# Tuning a minibinder against precorrin-2 dehydrogenase

The target is precorrin-2 dehydrogenase from Porcincola intestinalis, possibly one domain of it: MDRDKEKKSQAPCRLLPVLINLSDKHVCVIGGAPEAERYARFLAACTRHLSVLCEEASEELQAMAGGGRLSLLKQSYSREALYGMDVVFCVSGSEALIRDVSAICRTMGITLYTAGRPDKSDFMLDTDLLTD

The starting binder has 68 residues: GLSRAQLEKLFARLVKKVFKKNGLGYNGGNPEKPVSPEEIDEAELLKVAAKMSTANLKRAIAKFKKAA

In silico complex, binder last:
């Protein structure tokens, strides 16, 4: 369900606050190391099936992967990383990347959060839950 | 059930069908250079499928079937 809505001259629809159970969902974080790491720390406690796609992995991300807390895909973006996913957190990226991720997620019915882009997101996130 | 090779073929055909239906080209991992849906190369999709775990390939197939 798409909650990011038109702006300019239109009243936005209300946001429905919910708690979502991600335990058995396949979740993918896409983005650069600082932001991907921040989201991965939180999401690793939320799902048993976390994947992180980033070109450069920090020592922390590599340690989390080595400890079995997540699957690390150390590569540039490709659509194949999304194909088996239920929820995607696109936390940084070029405009072209964000557009492609949004198009694929819409087509395949994958729930999408895009950081800083309500217009490309199916839900909003309480970012106070994220820590450095 | 289906062999690994049969799953790969099914995946490639489903991806091509869904992307054509929705006007999506296959960008080959470069979002700056999308290609037209008519130019989707099934051989490249088979290479993608070959790298996927069987579990992930089955999940992807199920999702593409719903999108088809």

The site includes a helical stretch carrying target R79 and E80, the following loop from Y83 to D86, and a helix bearing A96, L97, D100, I104, T107 and M108. Y77 and H26 border it. The binder approaches with three helices and a long loop after helix 1.

All structures and binding effects here come from computer prediction, not laboratory measurement. Each design is compared with the template, the best design so far.

## 1. N27Y/E32D

In the binder's long loop, N27 hydrogen-bonds to target D100, and E32 grazes target S94 and A96. Is binding gained or reduced with N27Y/E32D?

Neither; predicted binding is about the same, so the template stays. Y27 keeps the hydrogen bond and packs against target Y77, R79 and D100, while D32 grazes only A96. The extra contact brings no evident benefit.

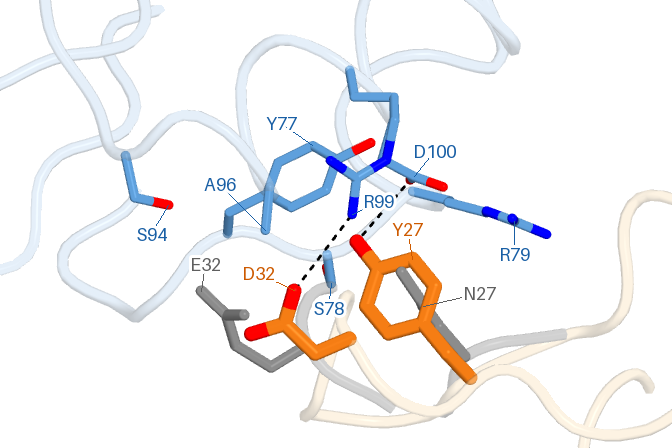
N27Y/E32D near target Y77, R79, A96 and D100, with old side chains gray, new ones orange and target residues blue. Only one of the repeated predictions is pictured each time, with dashes for its possible hydrogen bonds; some don't hold up in repeat predictions, and the text doesn't count them.

## 2. P31I/A67L

Binder loop residue P31 rests on target Y77, A96 and L97, and A67 in helix 3 brushes target T107 and M108. Would skipping P31I/A67L mean missing a better binder?

Yes, it is predicted to bind better and becomes the template. I31 keeps proline's partners and adds target D100, while L67 packs on M108. Either larger side chain could help by covering more nonpolar surface.

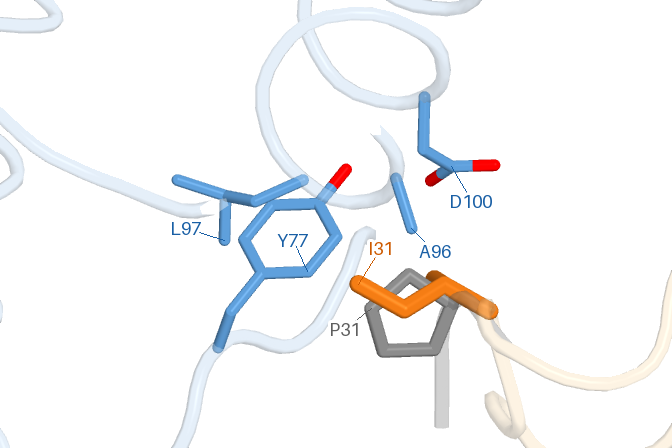
P31I beside target Y77, A96, L97 and D100.

## 3. R13K/E39D/N56R

Binder R13 in helix 1, E39 in a loop and N56 in helix 3 make no lasting target contact. Is binding diminished in the R13K/E39D/N56R variant?

No; predicted binding is enhanced, and all three substitutions carry forward. R56 hydrogen-bonds to the backbone of target E80, while K13 and D39 still make no steady contact. Arginine's reach is the likeliest explanation, though it is not tested alone.

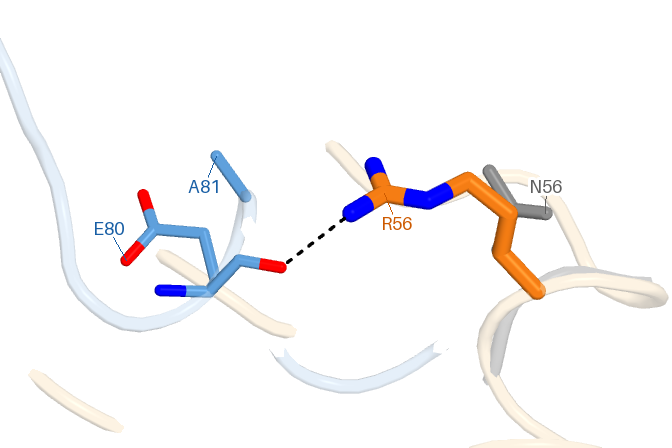
N56R beside target E80 and A81.

## 4. Y26F/A60G/L67A

Binder Y26 in the long loop lies against target R79. In helix 3, A60 skims target Y83 and L67 packs on M108. Does Y26F/A60G/L67A push affinity up or down?

Sharply down, in the prediction. F26 still meets R79, but G60 only grazes target G84, and A67 only grazes T107 and M108. Glycine may loosen helix 3, or the lost tyrosine hydroxyl may matter.

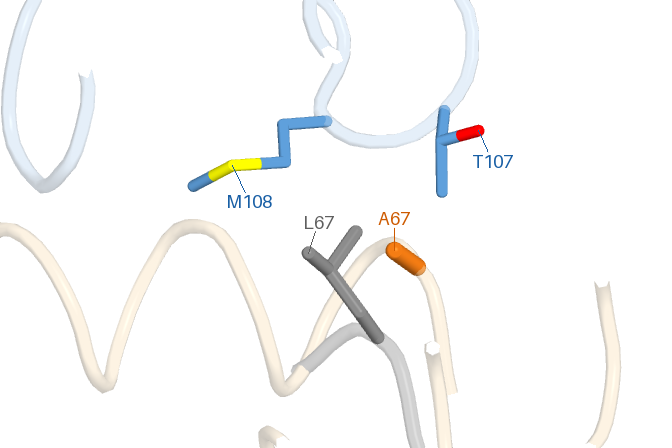
L67A beside target T107 and M108.

## 5. G23D/L67A

Binder G23, just past helix 1, has no steady target partner, while L67 sits on target M108. Is binding gained or reduced with G23D/L67A?

Gained, by prediction, making this the template. D23 has no steady partner either, and A67 packs on M108. Elsewhere, binder V48 and M52 settle against target Y83, and K51 forms a salt bridge with E80, so the benefit may be indirect. Leucine at 67 appears dispensable, which points to Y26F or A60G in design 4.

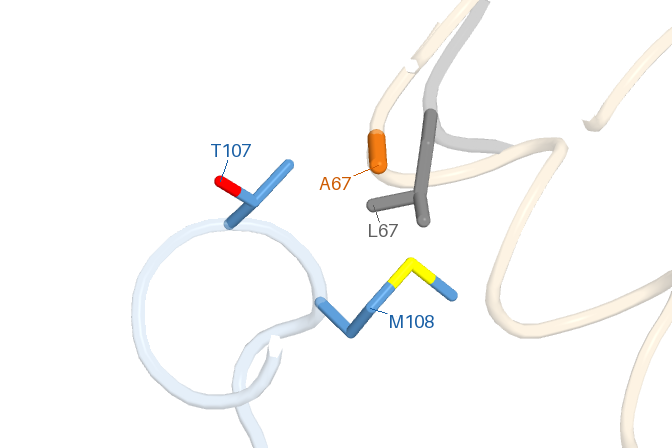
L67A with target T107 and M108.

## 6. F19P/N22F/F64M

In binder helix 1, F19 packs on target R79 and I104, and N22 on T107. F64 in helix 3 covers target Y83 and M108. Would dropping F19P/N22F/F64M forfeit a better binder?

No; predicted binding declines steeply. The variant cannot be placed confidently on the target, so its contacts are unknown. Proline probably disrupts helix 1, and two aromatic contacts are given up at once.

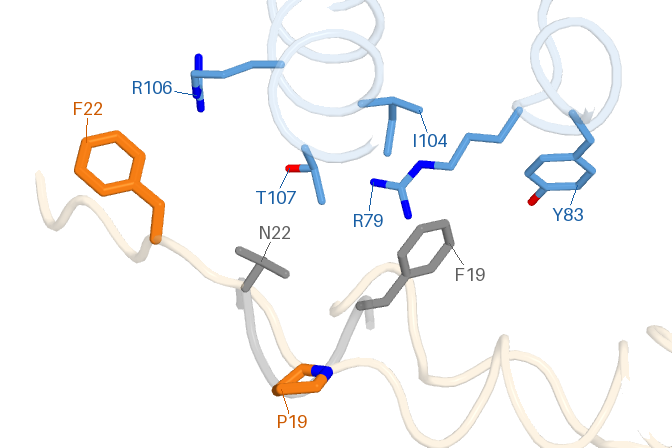
F19P/N22F laid onto the earlier design's pose, near target R79, Y83, I104 and T107.

## 7. K33E/M52F

Binder K33 has no stable target contact, and M52, also in a loop, leans on target Y83. Is binding diminished with K33E/M52F?

No, it is modelled as about the same, and the template stands. E33 remains unpartnered, F52 packs on target E80 and Y83, and binder F19 also reaches Y83. Position 52 seems to accept a ring without needing one.

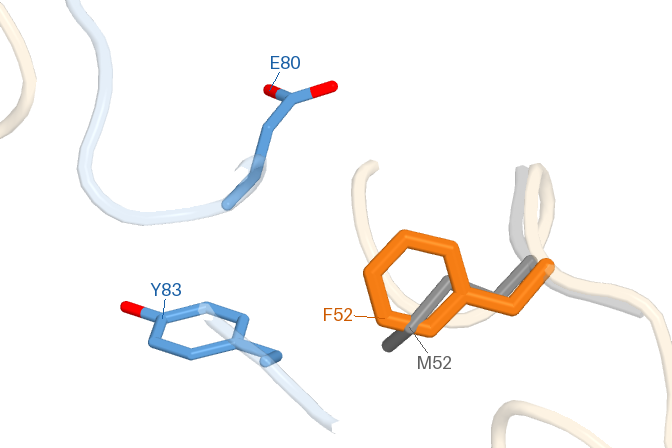
M52F beside target E80 and Y83.

## 8. V15Y/F19L/Y26D

Binder V15 in helix 1 lightly touches target Y83, F19 packs on R79 and I104, and Y26 on R79. Which way does V15Y/F19L/Y26D move affinity?

Down, according to the model. Y15 hydrogen-bonds to target Y83 and packs on it and M108, and D26 forms a salt bridge with R79. However, L19 hardly reaches its partners, and binder F64 loses Y83. The new polar bonds may not repay the lost aromatic packing.

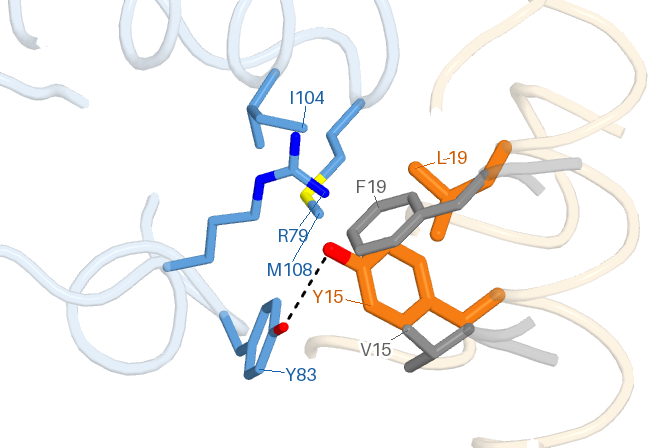
V15Y/F19L among target R79, Y83, I104 and M108.

## 9. I31P/R56K

Binder I31 sits on target Y77, A96 and L97. In this template, R56 hydrogen-bonds to the backbone of target E80, A81 and Y83. Is binding gained or reduced with I31P/R56K?

Predicted binding is reduced. P31 keeps the same partners, but K56 merely brushes E80 and Y83, and binder M52 leaves Y83. Lysine keeps the charge yet probably cannot replace arginine's spread of hydrogen-bond donors. Proline may also contribute.

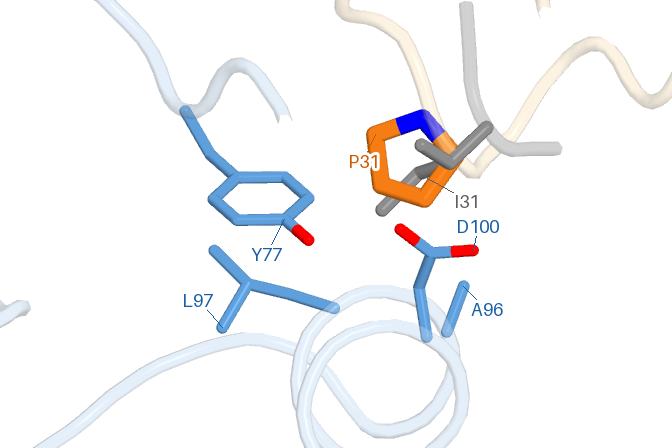
I31P beside target Y77, A96, L97 and D100.

## 10. L24F/R59V

Binder L24 in the long loop packs on target T107, and its backbone hydrogen-bonds to R79. R59 in helix 3 packs against target H26 and hydrogen-bonds to it and the G84 backbone. Would passing over L24F/R59V cost us a better binder?

No; expected binding falls a long way. F24 packs on target A103, I104 and T107 but loses the R79 bond, and V59 keeps only packing on G84. Binder N22 and Y26 also lose their contacts. The ring may displace the loop, while valine's side chain cannot hydrogen-bond.

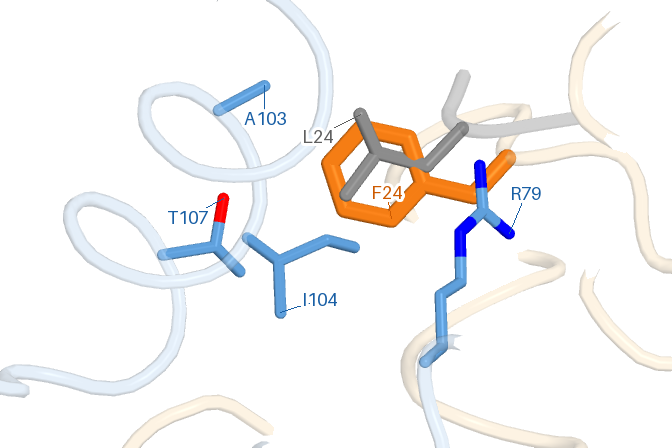
L24F among target R79, A103, I104 and T107.

## 11. R56K/K63R

Binder R56 holds the target backbone at E80, A81 and Y83. Further along helix 3, K63 packs on target G84 and M85 and forms a salt bridge with D86. Is binding diminished with R56K/K63R?

Yes, the prediction is for weaker binding. R63 keeps the salt bridge, packs on target I110 and hydrogen-bonds to the backbone of M85, M108 and G109. K56 again makes only glancing contacts, making it the likelier cause.

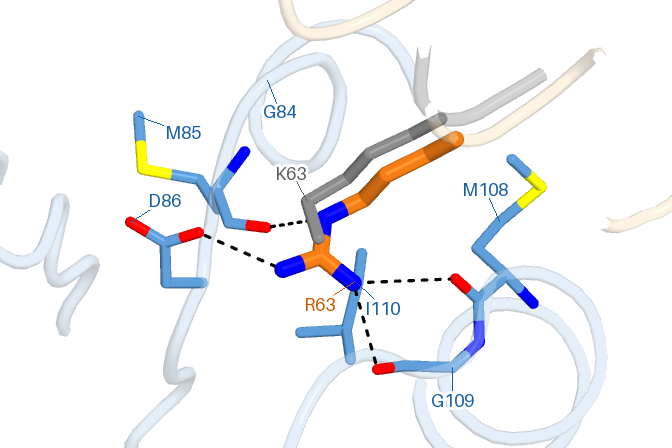
K63R beside target M85, D86, M108, G109 and I110.

## 12. K63N/A67N

Binder K63 pairs with target D86 and lies on G84 and M85, while A67 rests on M108. Does K63N/A67N send affinity up or down?

Computed affinity goes down. N63 hydrogen-bonds to the target G84 backbone and packs on M108, and N67 bonds to the T107 backbone. These neutral bonds may be poor compensation for the salt bridge and alanine's nonpolar contact.

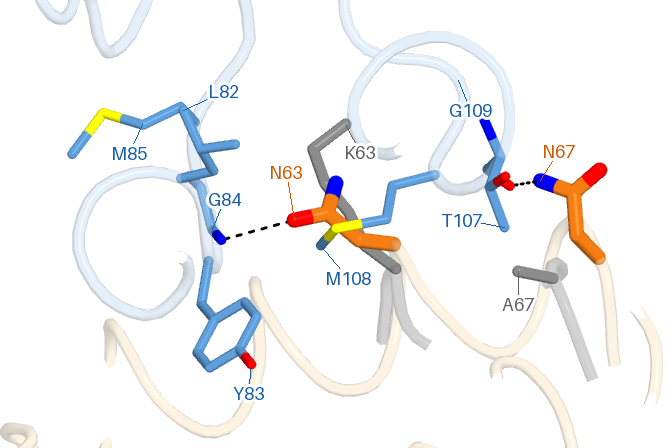
K63N/A67N near target G84, M85, T107 and M108.

## 13. I31L/A60H

Binder I31 contacts target Y77, A96 and L97, and A60 packs on Y83. Is binding gained or reduced with I31L/A60H?

Greatly reduced, the model predicts. L31 trades target A96 for D100. H60 still meets Y83, but binder V48 and M52 lose that ring, and the K51 salt bridge to target E80 breaks. Histidine may crowd its neighbours away, although leucine's different branching could also count.

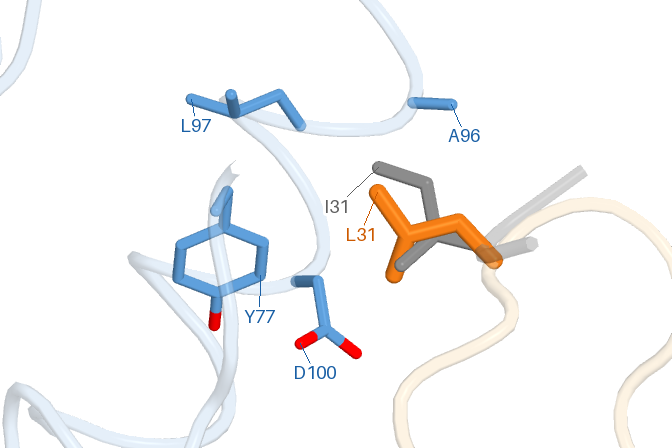
I31L beside target Y77, A96, L97 and D100.

## 14. G25A/K51F

The backbone of binder loop residue G25 hydrogen-bonds to target R79, and K51 in helix 2 pairs with E80. Would leaving out G25A/K51F mean missing a better binder?

No; modelled binding is much weaker. A25 keeps the backbone bond, but F51 finds no steady partner, and binder R56 loses target A81. The missing salt bridge is a plausible cause, and alanine may also strain a loop shaped around glycine.

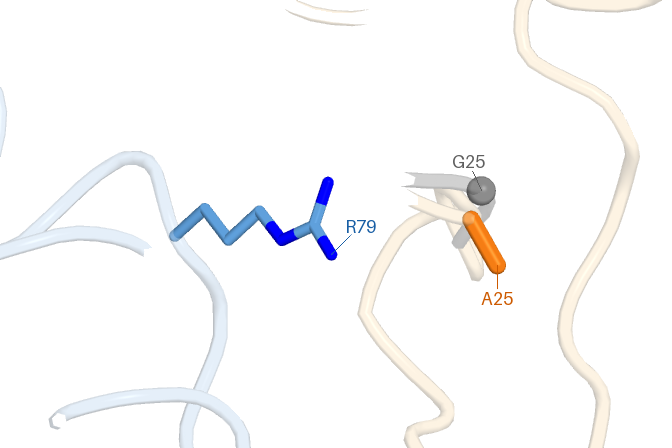
G25A beside target R79.

## 15. L24I/R56K

Binder L24 engages target R79 and T107, and R56 bonds to the backbone of E80, A81 and Y83. Is binding diminished with L24I/R56K?

Yes, severely, in the prediction. I24 packs on target I104 and T107 but loses the R79 bond. K56 bonds only to E80 and packs on Y83, and binder K51 loses its salt bridge. The drop exceeds those of the other R56K designs, suggesting that isoleucine adds a cost.

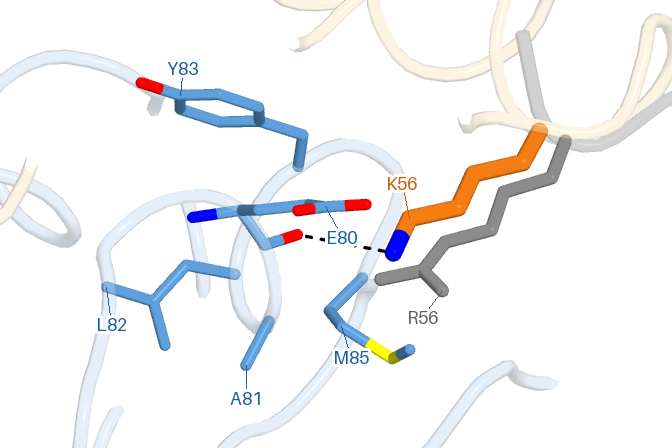
R56K near target E80, A81 and Y83.

## 16. L24P/F64V

Binder L24 bonds to target R79 and packs on T107, while F64 spans Y83 and M108. Would you expect L24P/F64V to raise or lower affinity?

Predicted affinity is far lower, and the binder shifts position. P24 has no steady contact, and V64 keeps only M108. Binder D23 gains a salt bridge to target R106, but F19 and G25 lose R79. Proline probably reshapes the loop, and valine seems too short to reach Y83.

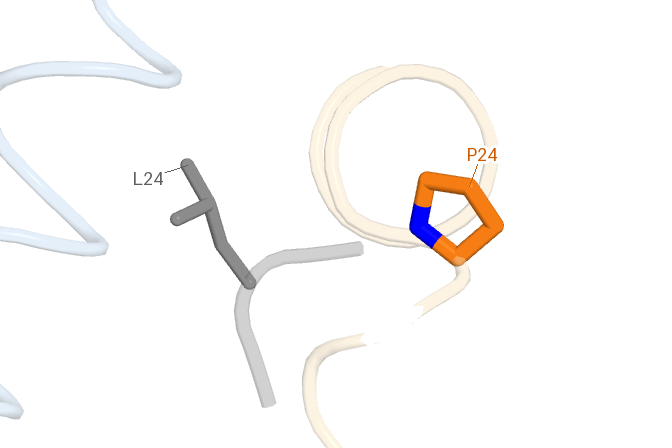
L24P, with the old binder laid onto the new pose and no target residue close enough to draw.

## 17. L24P/I31V

In the long loop, binder L24 meets target R79 and T107, and I31 covers Y77, A96 and L97. Is binding gained or reduced with L24P/I31V?

Predicted binding is heavily reduced. P24 again loses its partners, and V31 retains only Y77. As in design 16, binder F19 leaves target R79 and N22 leaves T107, suggesting that proline disturbs the end of helix 1 too.

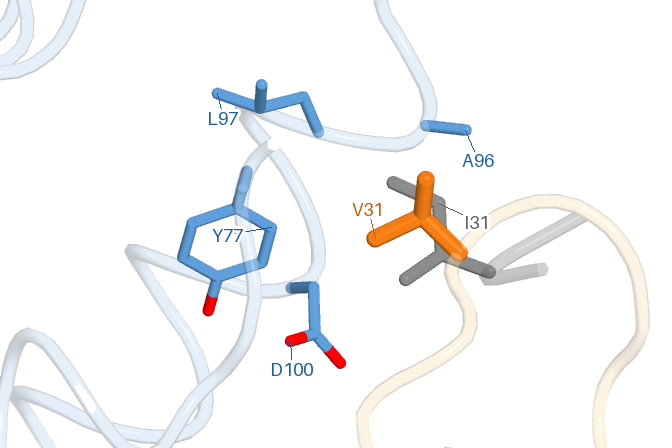
I31V beside target Y77, A96, L97 and D100.

## What this target wants from a binder

Design 5 is the best overall, with a confidently modelled interface and far better predicted binding than the start. It carries R13K/G23D/P31I/E39D/N56R, with position 67 back to alanine: GLSRAQLEKLFAKLVKKVFKKNDLGYNGGNIEKPVSPEDIDEAELLKVAAKMSTARLKRAIAKFKKAA

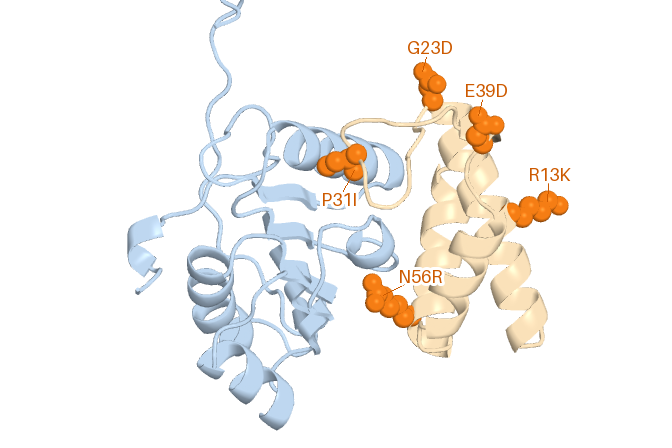
The final complex, with the target pale blue, the binder pale orange and side chains that differ from the start as orange spheres.

Most substitutions come in groups, so preferences at single positions are inferences. The predictions favor nonpolar packing around target Y83, supplied by binder F11, V48, M52, A60 and F64. Position 60 appears to suit alanine, while 52 accepts methionine or phenylalanine. Alanine suffices at 67 against target M108.

On the other side, they favor aromatic F19 and Y26 against target R79, with the backbones of L24 and G25 hydrogen-bonding to it. Binder N22 and L24 cover target T107, and isoleucine at 31 suits the Y77, A96 and L97 patch.

The favored polar contacts come from long, positive side chains: binder K51 to target E80, R56 to the E80, A81 and Y83 backbone, R59 to H26 and G84, and K63 to D86.

The predictions argue against replacing L24, since every replacement tried loses the R79 bond. They also discourage lysine at 56, glycine or histidine at 60, proline in helix 1, smaller residues at 19 and 64, and neutral ones at 51, 59 and 63. New contacts seem to be worth little when they displace established ones.